The target is an extracellular protein from Lactiplantibacillus fabifermentans.

Target sequence: MRKRWWLLGLLVVILGLGWLGYDHIYLESDNHATQMIDTQLNTAVKSSHHTDLLKLAKDTKTEQFIRKIPKNAQFSETSGFQGGSKHDGLYVTAIDHHTIDLDVEQTGRTTWRVTKISVRS

Starting nanobody, numbered sequentially along the chain: EVQLAESGGGLVEPGGSLRLSCAASGRISKIFLMGWGRQAPGKQRELVATITSSRFPYYVDSVKGRFTISRDNAKNTVYLQMNSLKPEDTAVYYCNANFRDVDGRVPFSWGQGTQVTVSS

In silico complex, binder last:
Amino acid sequence: MRKRWWLLGLLVVILGLGWLGYDHIYLESDNHATQMIDTQLNTAVKSSHHTDLLKLAKDTKTEQFIRKIPKNAQFSETSGFQGGSKHDGLYVTAIDHHTIDLDVEQTGRTTWRVTKISVRS
Amino acid sequence: EVQLAESGGGLVEPGGSLRLSCAASGRISKIFLMGWGRQAPGKQRELVATITSSRFPYYVDSVKGRFTISRDNAKNTVYLQMNSLKPEDTAVYYCNANFRDVDGRVPFSWGQGTQVTVSS
Repeated sequence: MRKRWWLLGLLVVILGLGWLGYDHIYLESDNHATQMIDTQLNTAVKSSHHTDLLKLAKDTKTEQFIRKIPKNAQFSETSGFQGGSKHDGLYVTAIDHHTIDLDVEQTGRTTWRVTKISVRS
Repeated sequence: EVQLAESGGGLVEPGGSLRLSCAASGRISKIFLMGWGRQAPGKQRELVATITSSRFPYYVDSVKGRFTISRDNAKNTVYLQMNSLKPEDTAVYYCNANFRDVDGRVPFSWGQGTQVTVSS
């Protein structure tokens, strides 16, 4: 009976260490951030008339570009973190043969949100 | 798996020049973006310059007119020509590459960095 308590305690420690490793290796990683950003952008581009993308436009040049994006276009080639701060980080992606600069906020230890986009000239 | 090899860092006086190089090797189908970031002590890594596979460059404002990025697509190599260097440019410079692997994922890599020191 008491030896089974030690085995259960060891299992809990092993599972806890495994979760901490997953949490620090993947959930905080740039790969996870890039996947979240890519998903947000490709969800926004599917909105009617790209309305959710238009909300993110940093300037009028970018608004005009978004209105011309083909209906079936998708963001691809989303980069890892390029530089900046947790509150204003820089990422890069592409759509319709154009490079798009992304302003990204880290909203939590494992969460990121695209705040603005701008087309690179 | 991709390896990035930076070279060309060093110590230089203000107003001097350095040329950084970075070659990417490994299992690569296409590198769509290469670039340089830098990290000064106690700061987050900041963007310096990027260049697309079509060789369209981008520079942050602090380096425009002083730095020139270029790439050799055949060698998977990116270059950063740094002129008119200032003490504020002192940092570890990291190469990056954003590429598509054979599984359709878009992984990215950073090099180990090369130290650039500009001191009077």

Every structure and binding outcome here is predicted by computation rather than measured.

Problem: What does swapping T to S at position 52, in the binder's CDR2 loop, do?

Solution: The calculation favors this variant, which becomes the template for further swaps. T52 only grazes target T99, whereas S52 rests against it and forms a hydrogen bond. Losing a methyl group may let the hydroxyl approach more closely.

The pose also shifts, so the gain may not be purely local. Binder F32 now meets target S79, binder L33 meets target Q82, and binder F56 gains a backbone hydrogen bond to target R120. Binder Q44 leaves target G84, while target Q82 loses its hydrogen bond with binder N96 and its packing with binder W110.

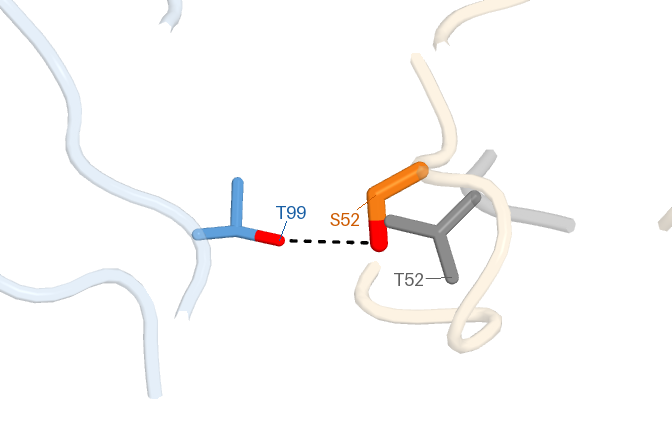
T to S at position 52 beside target T99, with the old side chain gray, the new one orange and the target blue. Throughout, dashed lines are the polar contacts of just the one model drawn; the text counts only contacts that most of the models share.

Problem: How does the binder fare with F to Y at position 32 in CDR1, plus R to T at position 100 in CDR3?

Solution: It underperforms badly in silico. In the template, F32 lies against the target loop of E77, T78 and S79, while R100 hardly reaches target E77. The variant has no reliable pose. The added hydroxyl may fit poorly, or the lost positive charge may matter, but the effects cannot be separated.

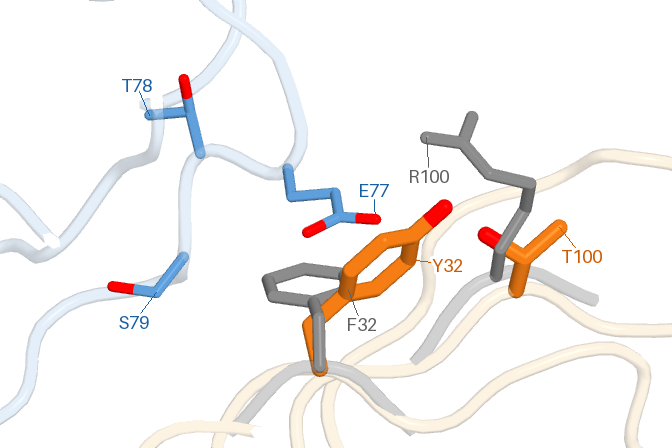
F to Y at position 32 and R to T at position 100, overlaid on the template pose near target E77, T78 and S79.

Problem: What follows from L to D at position 33 in CDR1?

Solution: The swap is strongly disfavored by the calculation. Binder L33 nestles against target Q82 and V92, and with aspartate the binder cannot be placed confidently. Burying a charge beside the nonpolar valine is probably costly.

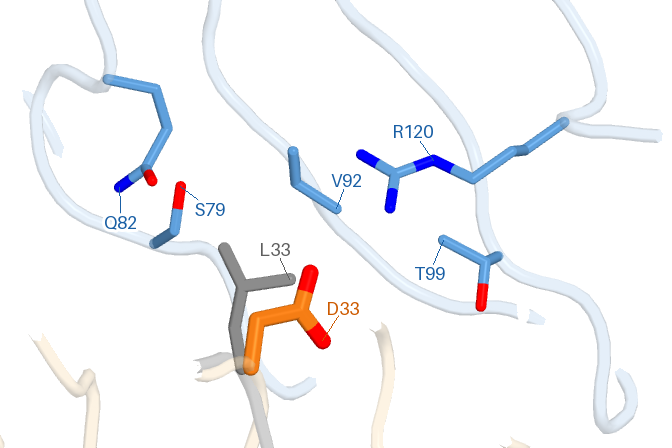
L to D at position 33, overlaid on the template pose near target Q82 and V92.

Problem: What if CDR2 takes S to T at position 52 and F to R at position 56?

Solution: This pair underperforms the template in silico. T52 touches target T99 but loses the hydrogen bond. R56 keeps the backbone bond to target R120 but lacks the ring's packing against R120 and S121, and binder F32 loses target S79. Undoing the earlier serine swap plausibly contributes, though arginine's share is unknown.

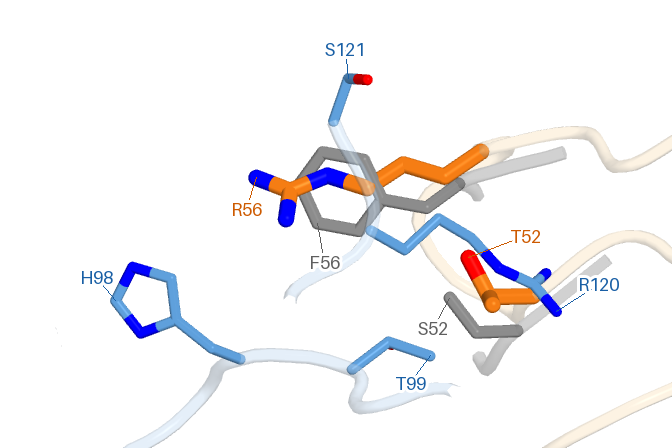
S to T at position 52 and F to R at position 56, with target T99, R120 and S121.

Problem: How does F to L at position 32 combine with P to E at position 57 in CDR2?

Solution: The calculation heavily disfavors the combination and finds no dependable pose. It removes both the ring lying along target E77 to S79 and a proline that only brushes target R120. Either lost packing or a looser CDR2 could be responsible.

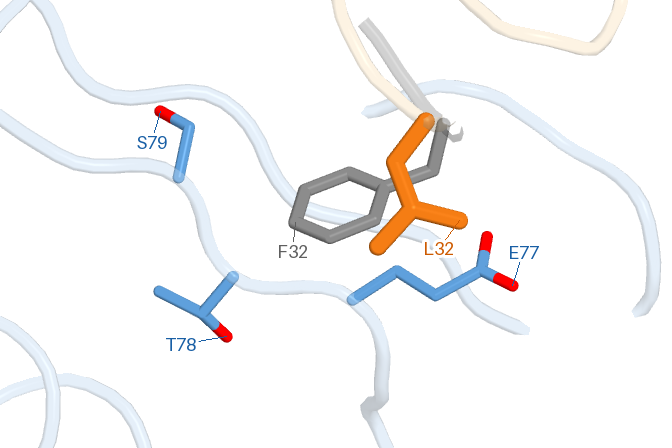
F to L at position 32, overlaid on the template pose near target E77, T78 and S79.

Problem: What is the effect of L to I at position 33?

Solution: In silico, the variant underperforms by a wide margin. No trustworthy pose shows whether leucine's contacts with target Q82 and V92 survive. Isoleucine is equally large and also nonpolar but branches nearer the backbone, suggesting that shape matters here.

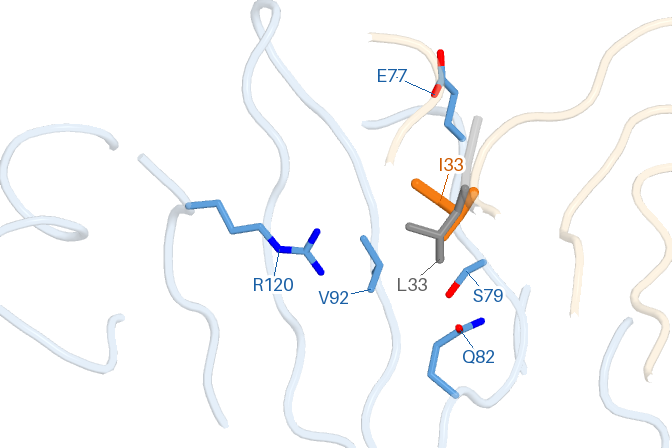
L to I at position 33, with target S79, Q82 and V92.

Problem: How does F to N at position 32 compare with the template?

Solution: It is sharply disfavored by the calculation, leaving the binder's placement uncertain. A small polar amide probably cannot replace the broad surface that phenylalanine presents to target E77, T78 and S79.

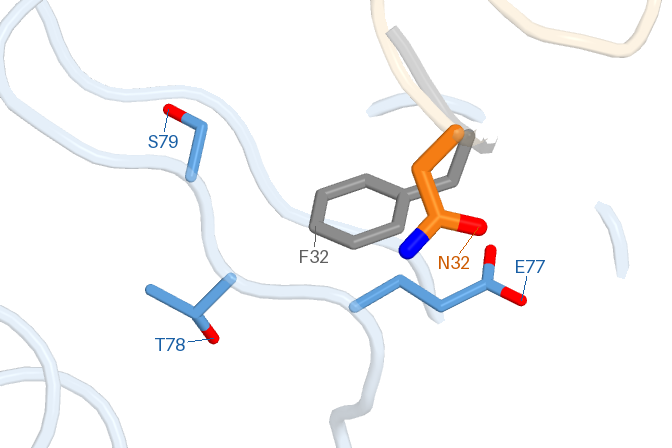
F to N at position 32, overlaid on the template pose near target E77, T78 and S79.

Problem: What happens with F to L at position 32 alone?

Solution: The variant greatly underperforms in silico and lacks a reliable pose, so this swap needs no help from E57 to cause a large drop. Alongside the tyrosine and asparagine variants, it suggests that the target's E77 to S79 loop prefers a flat, unsubstituted ring.

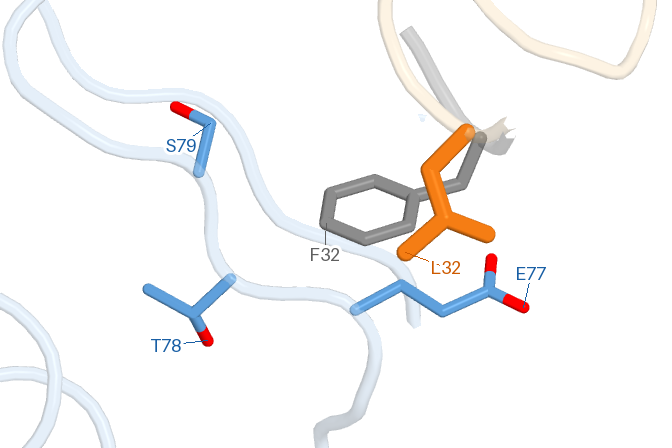
The single swap of F to L at position 32, overlaid on the template pose near target E77, T78 and S79.

Problem: What comes of N to T at position 96 in CDR3?

Solution: The calculation strongly disfavors it and cannot settle on a pose. Binder N96 only skims target Q82 in the template, so the contacts do not explain a loss this large.

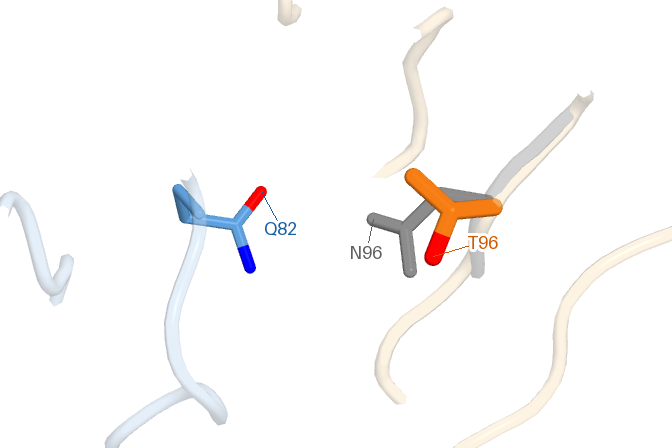
N to T at position 96, overlaid on the template pose near target Q82.

Problem: How do T to D at position 50 and I to P at position 51, both in CDR2, fare together?

Solution: They underperform severely in silico, with no credible pose. Binder T50 hydrogen-bonds to target R120, which binder I51 scarcely touches. Aspartate could in principle pair with that arginine, but it may be poorly positioned, or proline may distort the backbone.

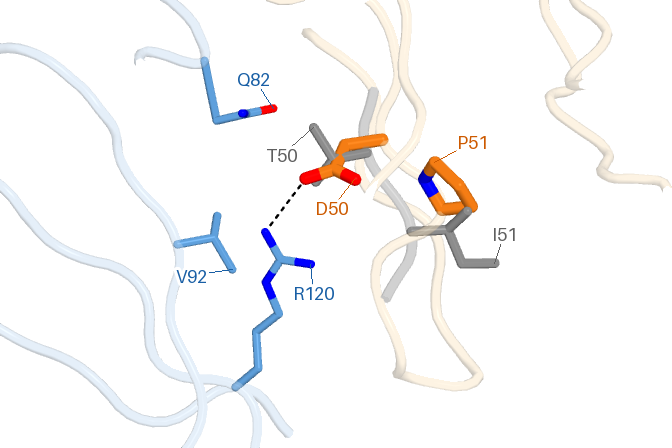
T to D at position 50 and I to P at position 51, with target Q82, V92 and R120.

Problem: What does F to L at position 56 do?

Solution: This variant outperforms the template in silico and replaces it. L56 retains the backbone hydrogen bond and packing with target R120 while giving up target S121. No new contact accounts for the gain, but the ring appears dispensable.

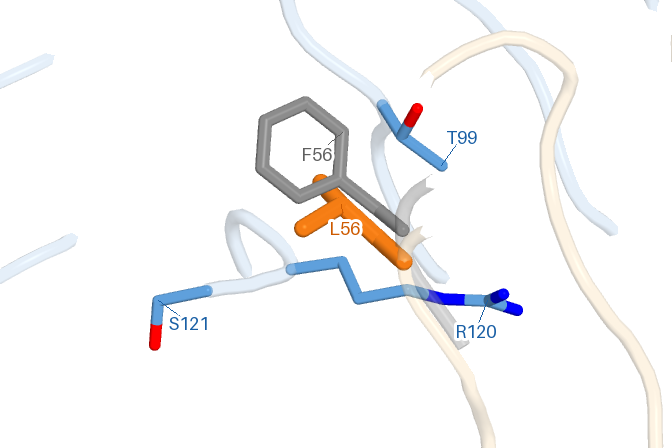
F to L at position 56, with target T99, R120 and S121.

Problem: What about L to A at position 56?

Solution: The calculation rates the two about equally, and the template keeps L56. Alanine preserves both the backbone bond and the packing with target R120, suggesting that these need little side-chain bulk.

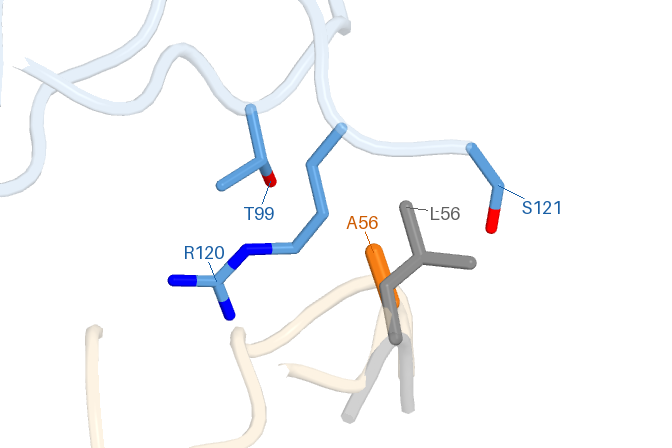
L to A at position 56, with target T99, R120 and S121.

Problem: How does the binder respond to I to P at position 51 alone?

Solution: The swap is heavily disfavored by the calculation, and no firm pose emerges. Because I51 makes only glancing contact with target R120, the cause may be structural: proline restricts the backbone and lacks its amide hydrogen. This could explain the earlier paired result, leaving aspartate at position 50 unresolved.

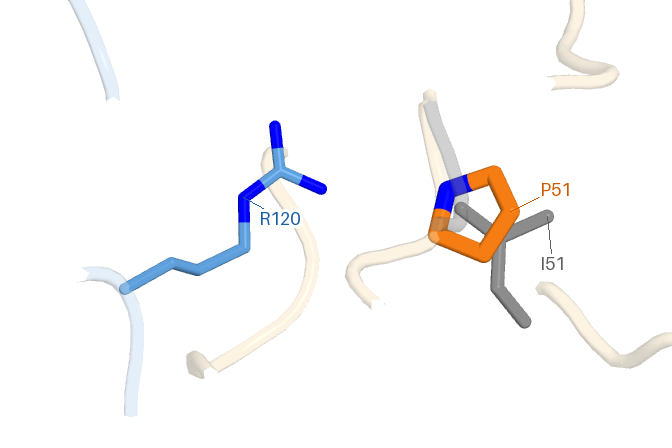
I to P at position 51, overlaid on the template pose near target R120.

Problem: What if CDR3 takes P to L at position 107 and F to K at position 108?

Solution: The calculation favors the pair, and both swaps enter the template. F108 lies against target D30 and G80. K108 gives up G80 but stays against D30, adding a salt bridge to it and a hydrogen bond to target N31. Neither residue at position 107 contacts the target steadily. Charge pairing is a plausible explanation, although removing proline may also help the loop adjust.

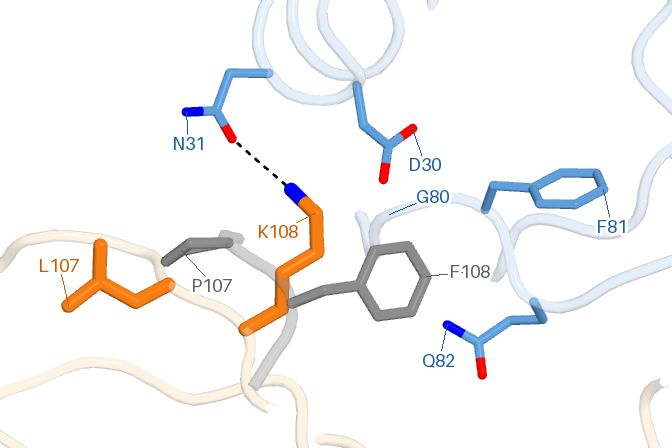
P to L at position 107 and F to K at position 108, with target D30, N31 and G80.

Problem: What results from L to N at position 33?

Solution: The variant underperforms greatly in silico. N33 hydrogen-bonds to target Q82 and still touches V92, but packing is lost between binder F32 and target S79, and between binder L56 and target R120. The new bond apparently cannot compensate for leucine's nonpolar shape, consistent with the aspartate and isoleucine variants.

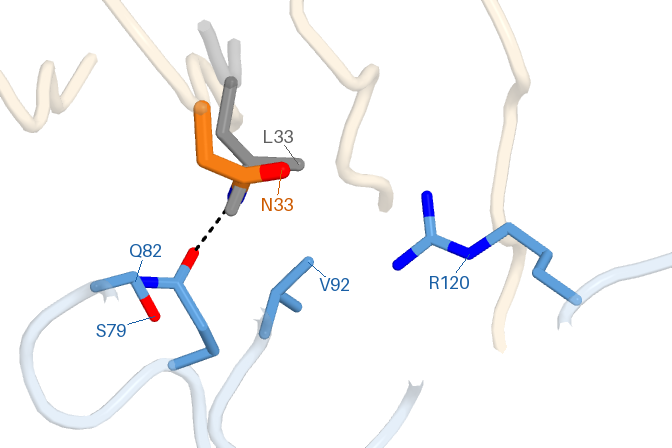
L to N at position 33, with target S79, Q82, V92 and R120.

The best design carries S52, L56, L107 and K108. It far outperforms the starting nanobody in silico, and its interface is predicted with confidence.

Final sequence: EVQLAESGGGLVEPGGSLRLSCAASGRISKIFLMGWGRQAPGKQRELVATISSSRLPYYVDSVKGRFTISRDNAKNTVYLQMNSLKPEDTAVYYCNANFRDVDGRVLKSWGQGTQVTVSS

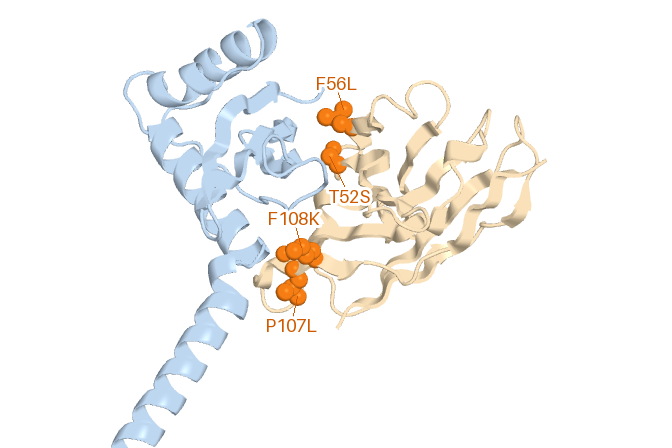
The final complex, with the target pale blue, the binder pale orange and side chains that differ from the start as orange spheres.

For this target, the predictions favor closely fitted nonpolar side chains in CDR1: phenylalanine at position 32 against target E77 to S79, and leucine at position 33 against target Q82 and V92. In CDR2, they favor serine at position 52 to bond with target T99, and leucine or alanine at position 56 beside target R120. In CDR3, they favor lysine at position 108 facing target D30 and N31, tested only together with L107.

The modelled interface also rests on contacts never tested individually. Binder K30 forms a salt bridge with target E77, binder T50 hydrogen-bonds to target R120, and binder N98 touches target S79 and bonds to the G80 backbone. Binder L47 and Y58 lie against target Q82 and L90, respectively.

The predictions argue against replacing binder F32 or L33, even with similar residues, and against proline at position 51 or threonine at position 96, although those two sites make little direct contact with the target.